Side-chain substitutions in a minibinder against a HIRAN domain-containing protein

The target was a HIRAN domain-containing protein from Planctomycetota, or possibly one domain of it.

Target sequence: MKFLQRLLSKPAPPRVLAIRLFGPGNFDIEVSPLSTKSLDAFWKATSNEWTRKDEERHLYQRQSDAALVSDTEHRLPNAIRVEIAGKTIGHLSHNDALRLHRRICELGYDRIHSICLANLVGRPGFWDVTLDFNPNLADTKPASSEAGS

Starting binder sequence: SDEVEILKSYTNKKLADGTRVASLTFFRFDGRLYGAIVRYNDDGRKIITVRTFASEEEAVAFIQ

Co-folded model of the target and the binder:
Amino acid sequence: MKFLQRLLSKPAPPRVLAIRLFGPGNFDIEVSPLSTKSLDAFWKATSNEWTRKDEERHLYQRQSDAALVSDTEHRLPNAIRVEIAGKTIGHLSHNDALRLHRRICELGYDRIHSICLANLVGRPGFWDVTLDFNPNLADTKPASSEAGS
Amino acid sequence: SDEVEILKSYTNKKLADGTRVASLTFFRFDGRLYGAIVRYNDDGRKIITVRTFASEEEAVAFIQ
Repeated sequence: MKFLQRLLSKPAPPRVLAIRLFGPGNFDIEVSPLSTKSLDAFWKATSNEWTRKDEERHLYQRQSDAALVSDTEHRLPNAIRVEIAGKTIGHLSHNDALRLHRRICELGYDRIHSICLANLVGRPGFWDVTLDFNPNLADTKPASSEAGS
Repeated sequence: SDEVEILKSYTNKKLADGTRVASLTFFRFDGRLYGAIVRYNDDGRKIITVRTFASEEEAVAFIQ
């Protein structure tokens, strides 16, 4: 074995912030027309008699986990997609994504794959999605304390 | 498309964090693990939360 093979370092993997984020916060997500169908299917699949009264002719309210995922394939830099039930439903606004990305970088992370609470309000065919997490990321452990190890 | 697999349901269950819920139903949908949680807030309003679990171990820890 040649020393050169030992000296060749691999690129360091991206440092990913992968935690549960807590509120308070309020981030409105523009739901795409295709994502509306995904939300309808998720709502229907998770409905039963305990939701039946909420589904009569009224607006529906439900909380769900949502994933905030760095979207490296997006046209805009530092985009953060939002997933519910494993499906992309939209993105943070450009400004919100830049602010969150800047904050995770201040903490020493390169990307985010975190979970927060989402409030879903609407009815089949029309959903408003609002994420509830604190963008300051207070009490989040800096990645640098782990990188020195 | 109606591939909800109910795994286990509880009524009047106390969670690991001490929270009491009126109903907790674990299920699979589209290959993913979920928990449907029904509770009532201080005003008596019903709150329905669908939580995602990464594994069965996480789901067990949620109730134990």

All structures and binding outcomes described here were computational predictions, and none was measured.

The first mutant, Tyr34Leu/Ala36Asn, came out far ahead of the starting design in the prediction. On the binder's fourth strand, Tyr34 had rested against target Phe42, and Ala36 against target Trp50. Leu34 kept no steady contact, whereas Asn36 hydrogen-bonded to the backbone of target Thr46. Binder Arg32 also gained a hydrogen bond to the backbone of target Ala85. These polar links may have outweighed the lost packing, although the effects of the two substitutions could not be separated. This mutant became the parent.

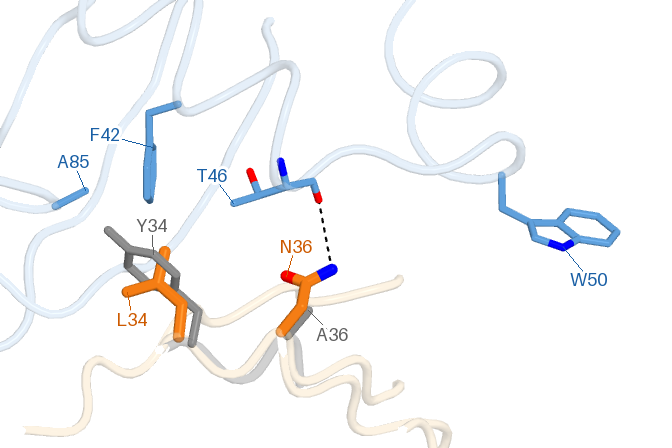
Tyr34Leu/Ala36Asn, with old side chains in gray, new ones in orange, and target Phe42, Thr46, Trp50 and Ala85 in blue. Each close-up shows one of several predicted models, with close polar atoms joined by dashes; the text goes by what most predictions agree on, which may be fewer bonds.

Asp2Asn/Arg32Leu left computed binding essentially unchanged. Binder residue 2, in a loop, only grazed target Ala41 in either form. Leu32 still met target Ala85 but lacked the arginine's hydrogen bond and its contact with target Gly86, while binder Val38 gained a contact with target Trp50. The arginine's bond thus seemed dispensable or readily offset. The parent was kept.

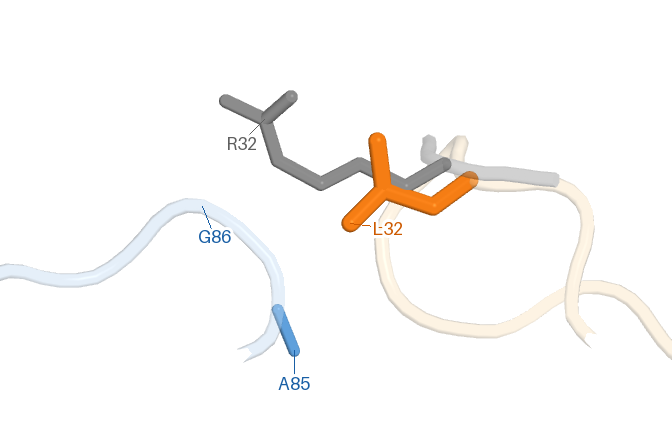
Arg32Leu beside target Ala85 and Gly86.

Arg32Val/Val38Ser was level with the parent by the score and was not adopted. Val32 preserved the contact with target Ala85 without the hydrogen bond, and binder Leu34 now reached the same alanine. Ser38 gave up only a marginal contact with target Asn48. Modest nonpolar contact appeared to be enough at binder position 32.

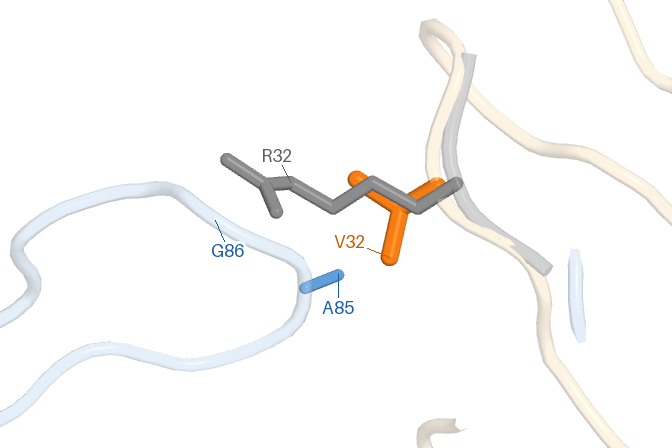
Arg32Val beside target Ala85 and Gly86.

With Lys46His/Arg51Tyr, predicted affinity decreased, and the parent stayed. On the binder's fifth strand, His46 replaced a loosely engaged lysine, touching target Thr51 and hydrogen-bonding to target Asp54. Tyr51 lay against target Asp65 but could not reproduce the arginine's salt bridge to it. Losing that charge pair may have cost more than was recovered through the histidine or by removing a positive charge near target Arg20.

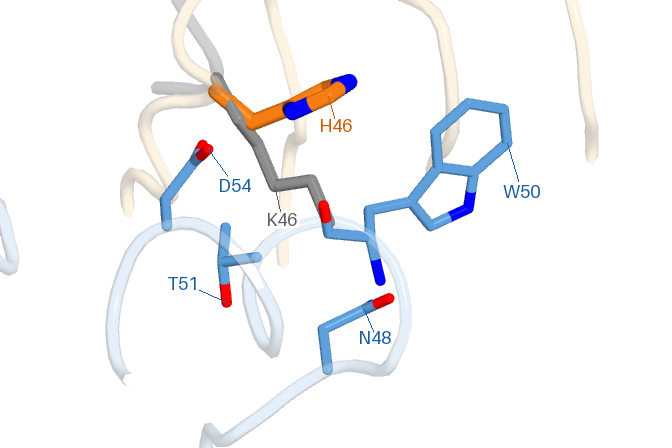
Lys46His among target Asn48, Trp50, Thr51 and Asp54.

Arg32Gln/Arg51Gln was computed to be unfavorable and was set aside. Gln32 stayed against target Ala85 and Gly86 without the backbone hydrogen bond, and Gln51 touched target Asp65 without a salt bridge. Since other replacements of binder Arg32 had been tolerated, the missing salt bridge was a plausible explanation, though it was not tested alone.

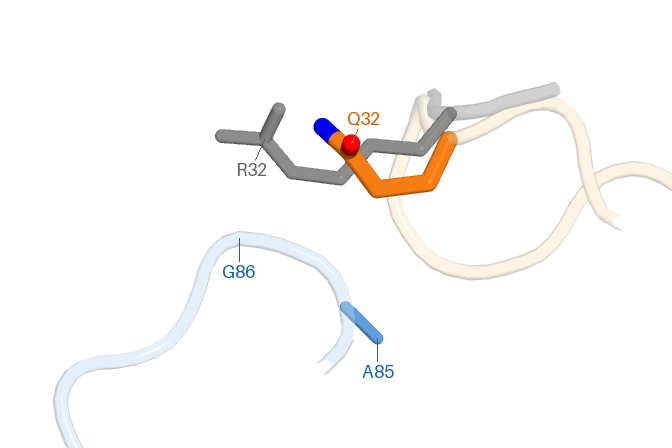
Arg32Gln next to target Ala85 and Gly86.

Asp2Met/Lys46Leu made no appreciable difference to predicted affinity. Met2 settled against target Ala41 and Leu46 against target Trp50, where the charged residues had made only glancing contact. Binder Ser23 and Val38 also met that tryptophan. The added packing brought no net benefit, for reasons the contacts did not reveal, and the parent was retained.

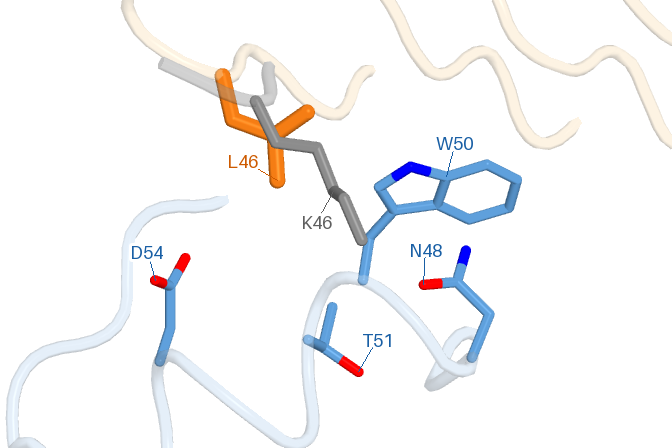
Lys46Leu among target Asn48, Trp50, Thr51 and Asp54.

Computed binding went down sharply with Phe27Tyr/Phe29Glu, which was discarded. In the parent, these third-strand phenylalanines covered a target helix, Phe27 meeting target Thr46 and Phe29 meeting target Ala41, Phe42 and Ala45. The mutant could not be placed reliably on the target, so its contacts were unknown. Burying a carboxylate against such a nonpolar patch would be expected to be costly, but the new hydroxyl on Tyr27 may also have contributed.

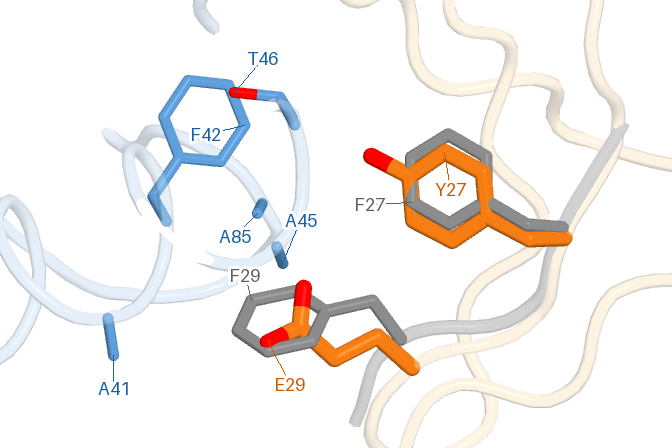
Phe27Tyr/Phe29Glu laid onto the parent's pose, with target Ala41, Phe42, Ala45 and Thr46.

Phe29Ile/Lys46Glu fell far behind the parent in the prediction and was also dropped. Ile29 only brushed target Ala45, giving up the ring's broad coverage of the helix. Glu46 touched target Trp50 but brought a negative charge close to target Asp54, and binder Val50 lost contact with target Arg62. Poorer packing and charge repulsion could each have played a part.

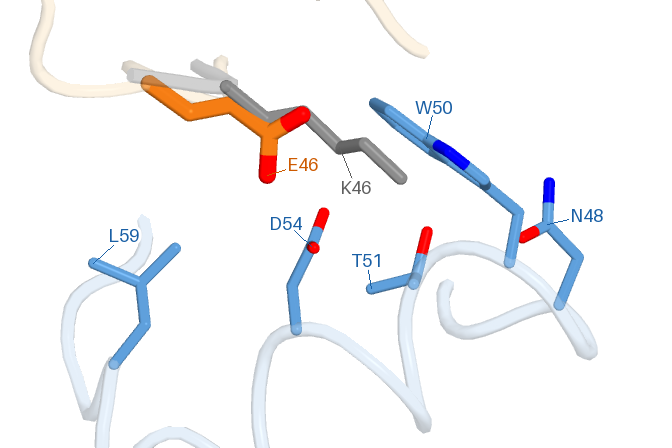
Lys46Glu near target Asn48, Trp50, Thr51, Asp54 and Leu59.

Predicted affinity increased with Phe29Trp/Arg32Gln. Trp29 covered the same target residues as the phenylalanine, namely Ala41, Phe42 and Ala45. Gln32 touched target Ala85 but lost the hydrogen bond and the contact with target Gly86. The larger indole ring may have fitted the helix surface more fully, but no new contact partner explained the gain and neither substitution was isolated. Both were carried forward in the new parent.

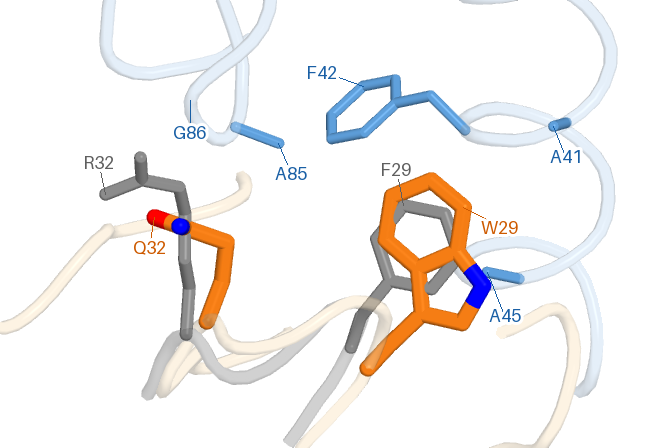
Phe29Trp/Arg32Gln with target Ala41, Phe42, Ala45, Ala85 and Gly86.

Trp29Tyr/Thr49His came out about even with this parent in the prediction and did not replace it. Tyr29 retained target Phe42 and Ala45 while exchanging Ala41 for Ala85. His49 traded the threonine's hydrogen bond to target Gln63 for one to target Asp65 and also reached target Ser64 and Leu117, but binder Arg51 lost its salt bridge. Gains and losses may have cancelled, and the result suggested that binder position 29 could accept different aromatic rings.

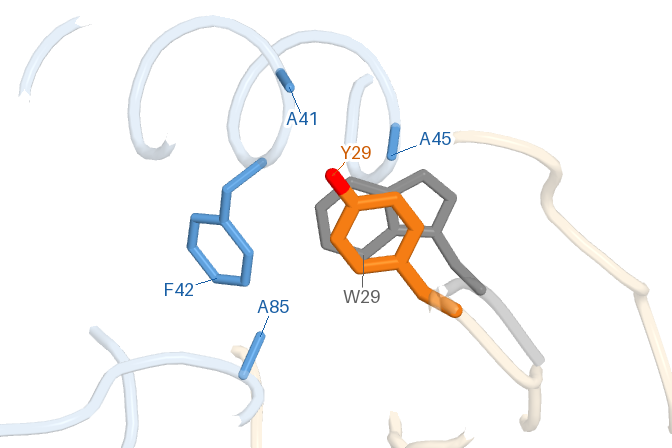
Trp29Tyr with target Ala41, Phe42, Ala45 and Ala85.

Lys46His/Ile48Leu was superior by the score and became the parent. Where the lysine had only skimmed target Trp50 and Asp54, His46 lay against both and hydrogen-bonded to the aspartate. Leu48 kept the isoleucine's backbone pairing with target Gln63 and its contact with target Arg62, and extended to target Trp50 and Thr51. Binder Ser23 and Val38 also closed in on the tryptophan, so better enclosure of that ring was a plausible reason. His46 had earlier appeared in an unfavorable pair with Arg51Tyr, a reminder that a double mutant gives no verdict on either substitution alone.

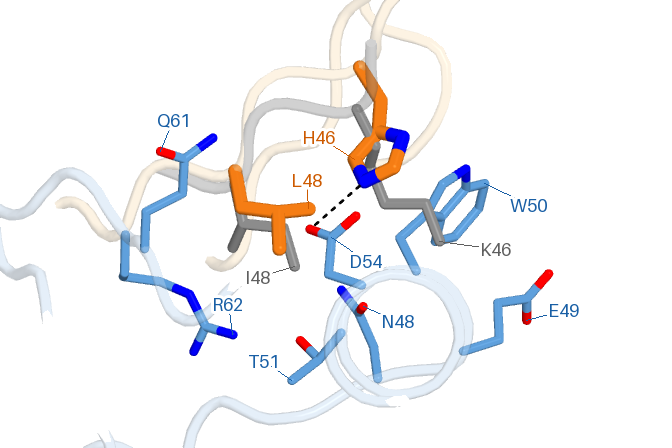
Lys46His/Ile48Leu with target Trp50, Thr51, Asp54, Arg62 and their neighbors.

Computed binding held steady with Ser23Asn/Ile47Val, and the parent was kept. Asn23 touched target Trp50 as the serine had, while Val47 made somewhat firmer contact with target Gln63 than the isoleucine. Both substitutions preserved the general character of the side chain and disturbed little at the interface.

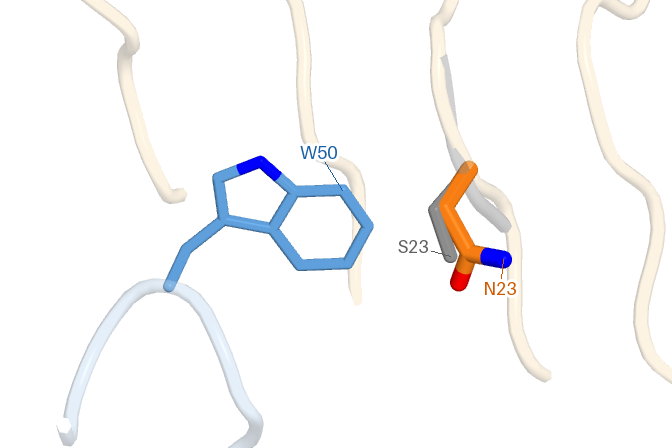
Ser23Asn beside target Trp50.

His46Leu/Arg51Pro was computed to be strongly unfavorable and was not retained. Leu46 stayed on target Trp50 but lost the hydrogen bond to target Asp54. Pro51 scarcely reached target Asp65, which lost both its salt bridge and a hydrogen bond from binder Thr52. Binder Phe27 and Asn36 also lost packing against target Thr46. Proline lacks a backbone NH and fits poorly within a strand, so it may have distorted the segment that paired with the target, compounding the lost polar contacts.

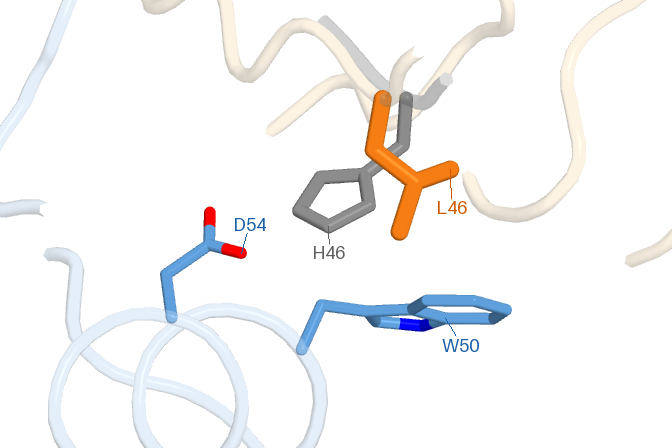
His46Leu beside target Trp50 and Asp54.

Ser23Arg/Ile47Val was inferior by the score, leaving the parent in place. Arg23 made only slight contact with target Trp50, against which the serine had sat, and residue 47 of the binder remained at the fringe of target Gln63. Because Ile47Val had been tolerated alongside Asn23, the comparison pointed to the arginine. Its long, charged side chain probably suited the space beside the indole less well than a compact, neutral one.

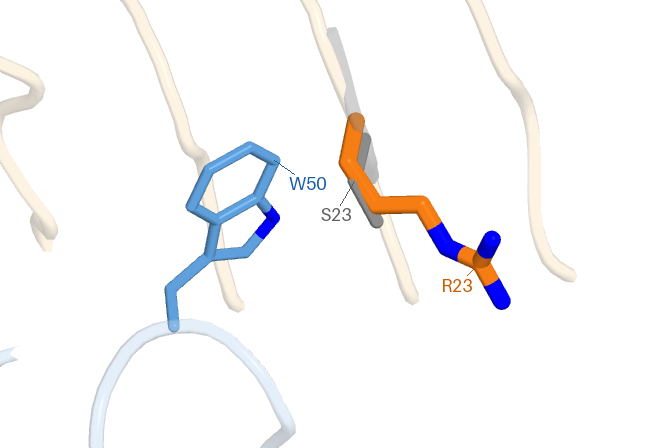
Ser23Arg beside target Trp50.

Trp29Val/Thr49Ser caused a large decrease in predicted affinity and was discarded. In the parent, Trp29 had spanned target Ala41, Phe42 and Ala45, and Thr49 had both touched and hydrogen-bonded to target Gln63. No dependable bound arrangement emerged for the mutant. Valine was probably too small to cover the helix, in keeping with the Ile29 mutant, although the loss of the threonine's methyl group could also have mattered.

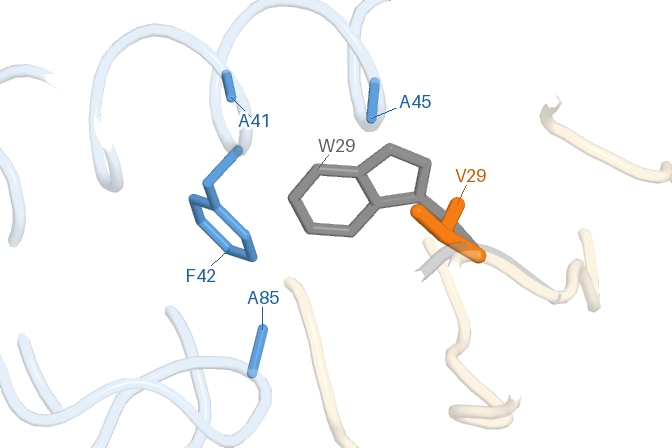
Trp29Val laid onto the parent's pose, with target Ala41, Phe42, Ala45 and Ala85.

Ile47Leu/Leu48Glu came out far behind in the prediction. Leu47 gained contact with target Gln63, and Glu48 kept the backbone pairing and formed a salt bridge with target Arg62. However, the packing of Leu48 against target Trp50 and Thr51 disappeared, and binder Ser23 and Val38 also withdrew from the tryptophan. The new charge pair apparently could not compensate for the disrupted cluster, and the parent stood.

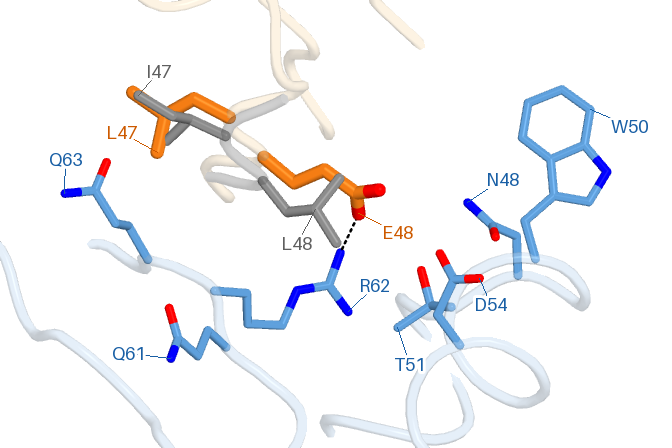
Ile47Leu/Leu48Glu with target Trp50, Thr51, Arg62, Gln63 and their neighbors.

The best design overall was Phe29Trp/Arg32Gln/Tyr34Leu/Ala36Asn/Lys46His/Ile48Leu. It was far superior to the starting binder by the score, and its interface was predicted with confidence.

Final binder sequence: SDEVEILKSYTNKKLADGTRVASLTFFRWDGQLLGNIVRYNDDGRHILTVRTFASEEEAVAFIQ

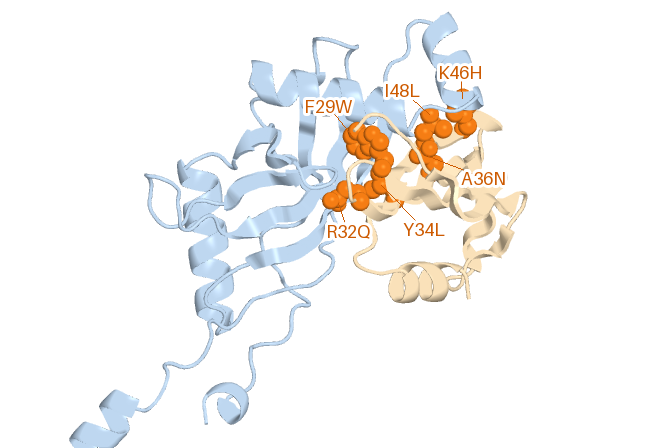
The whole final complex, with the target in pale blue, the binder in pale orange, and side chains that differ from the start as orange spheres.

Taken together, the predictions favored a binder that paired a strand with the target while covering the adjacent helical surface. The backbones of binder Leu48 and Val50 bonded to target Gln63 and Asp65, supported by binder Thr49, Thr52 and the salt bridge from Arg51. Against target Ala41, Phe42 and Ala45, the preferred designs had an aromatic ring at binder position 29, tryptophan in the best, while binder Phe27 and Asn36 engaged target Thr46. Around target Trp50, they had a nonpolar leucine at binder position 48, a compact neutral residue at 23, and a histidine at 46 able to bond to target Asp54. Binder positions 2 and 32 accepted varied chemistry.

The predictions disfavored arginine at binder position 23, as well as mutants that placed an aliphatic or acidic residue at 29, introduced glutamate at 46 or 48, or replaced Arg51, especially with proline. Most of these preferences were inferred from paired substitutions, and they were best supported where different mutants agreed, as for the aromatic ring at 29 and the positive charge at 51.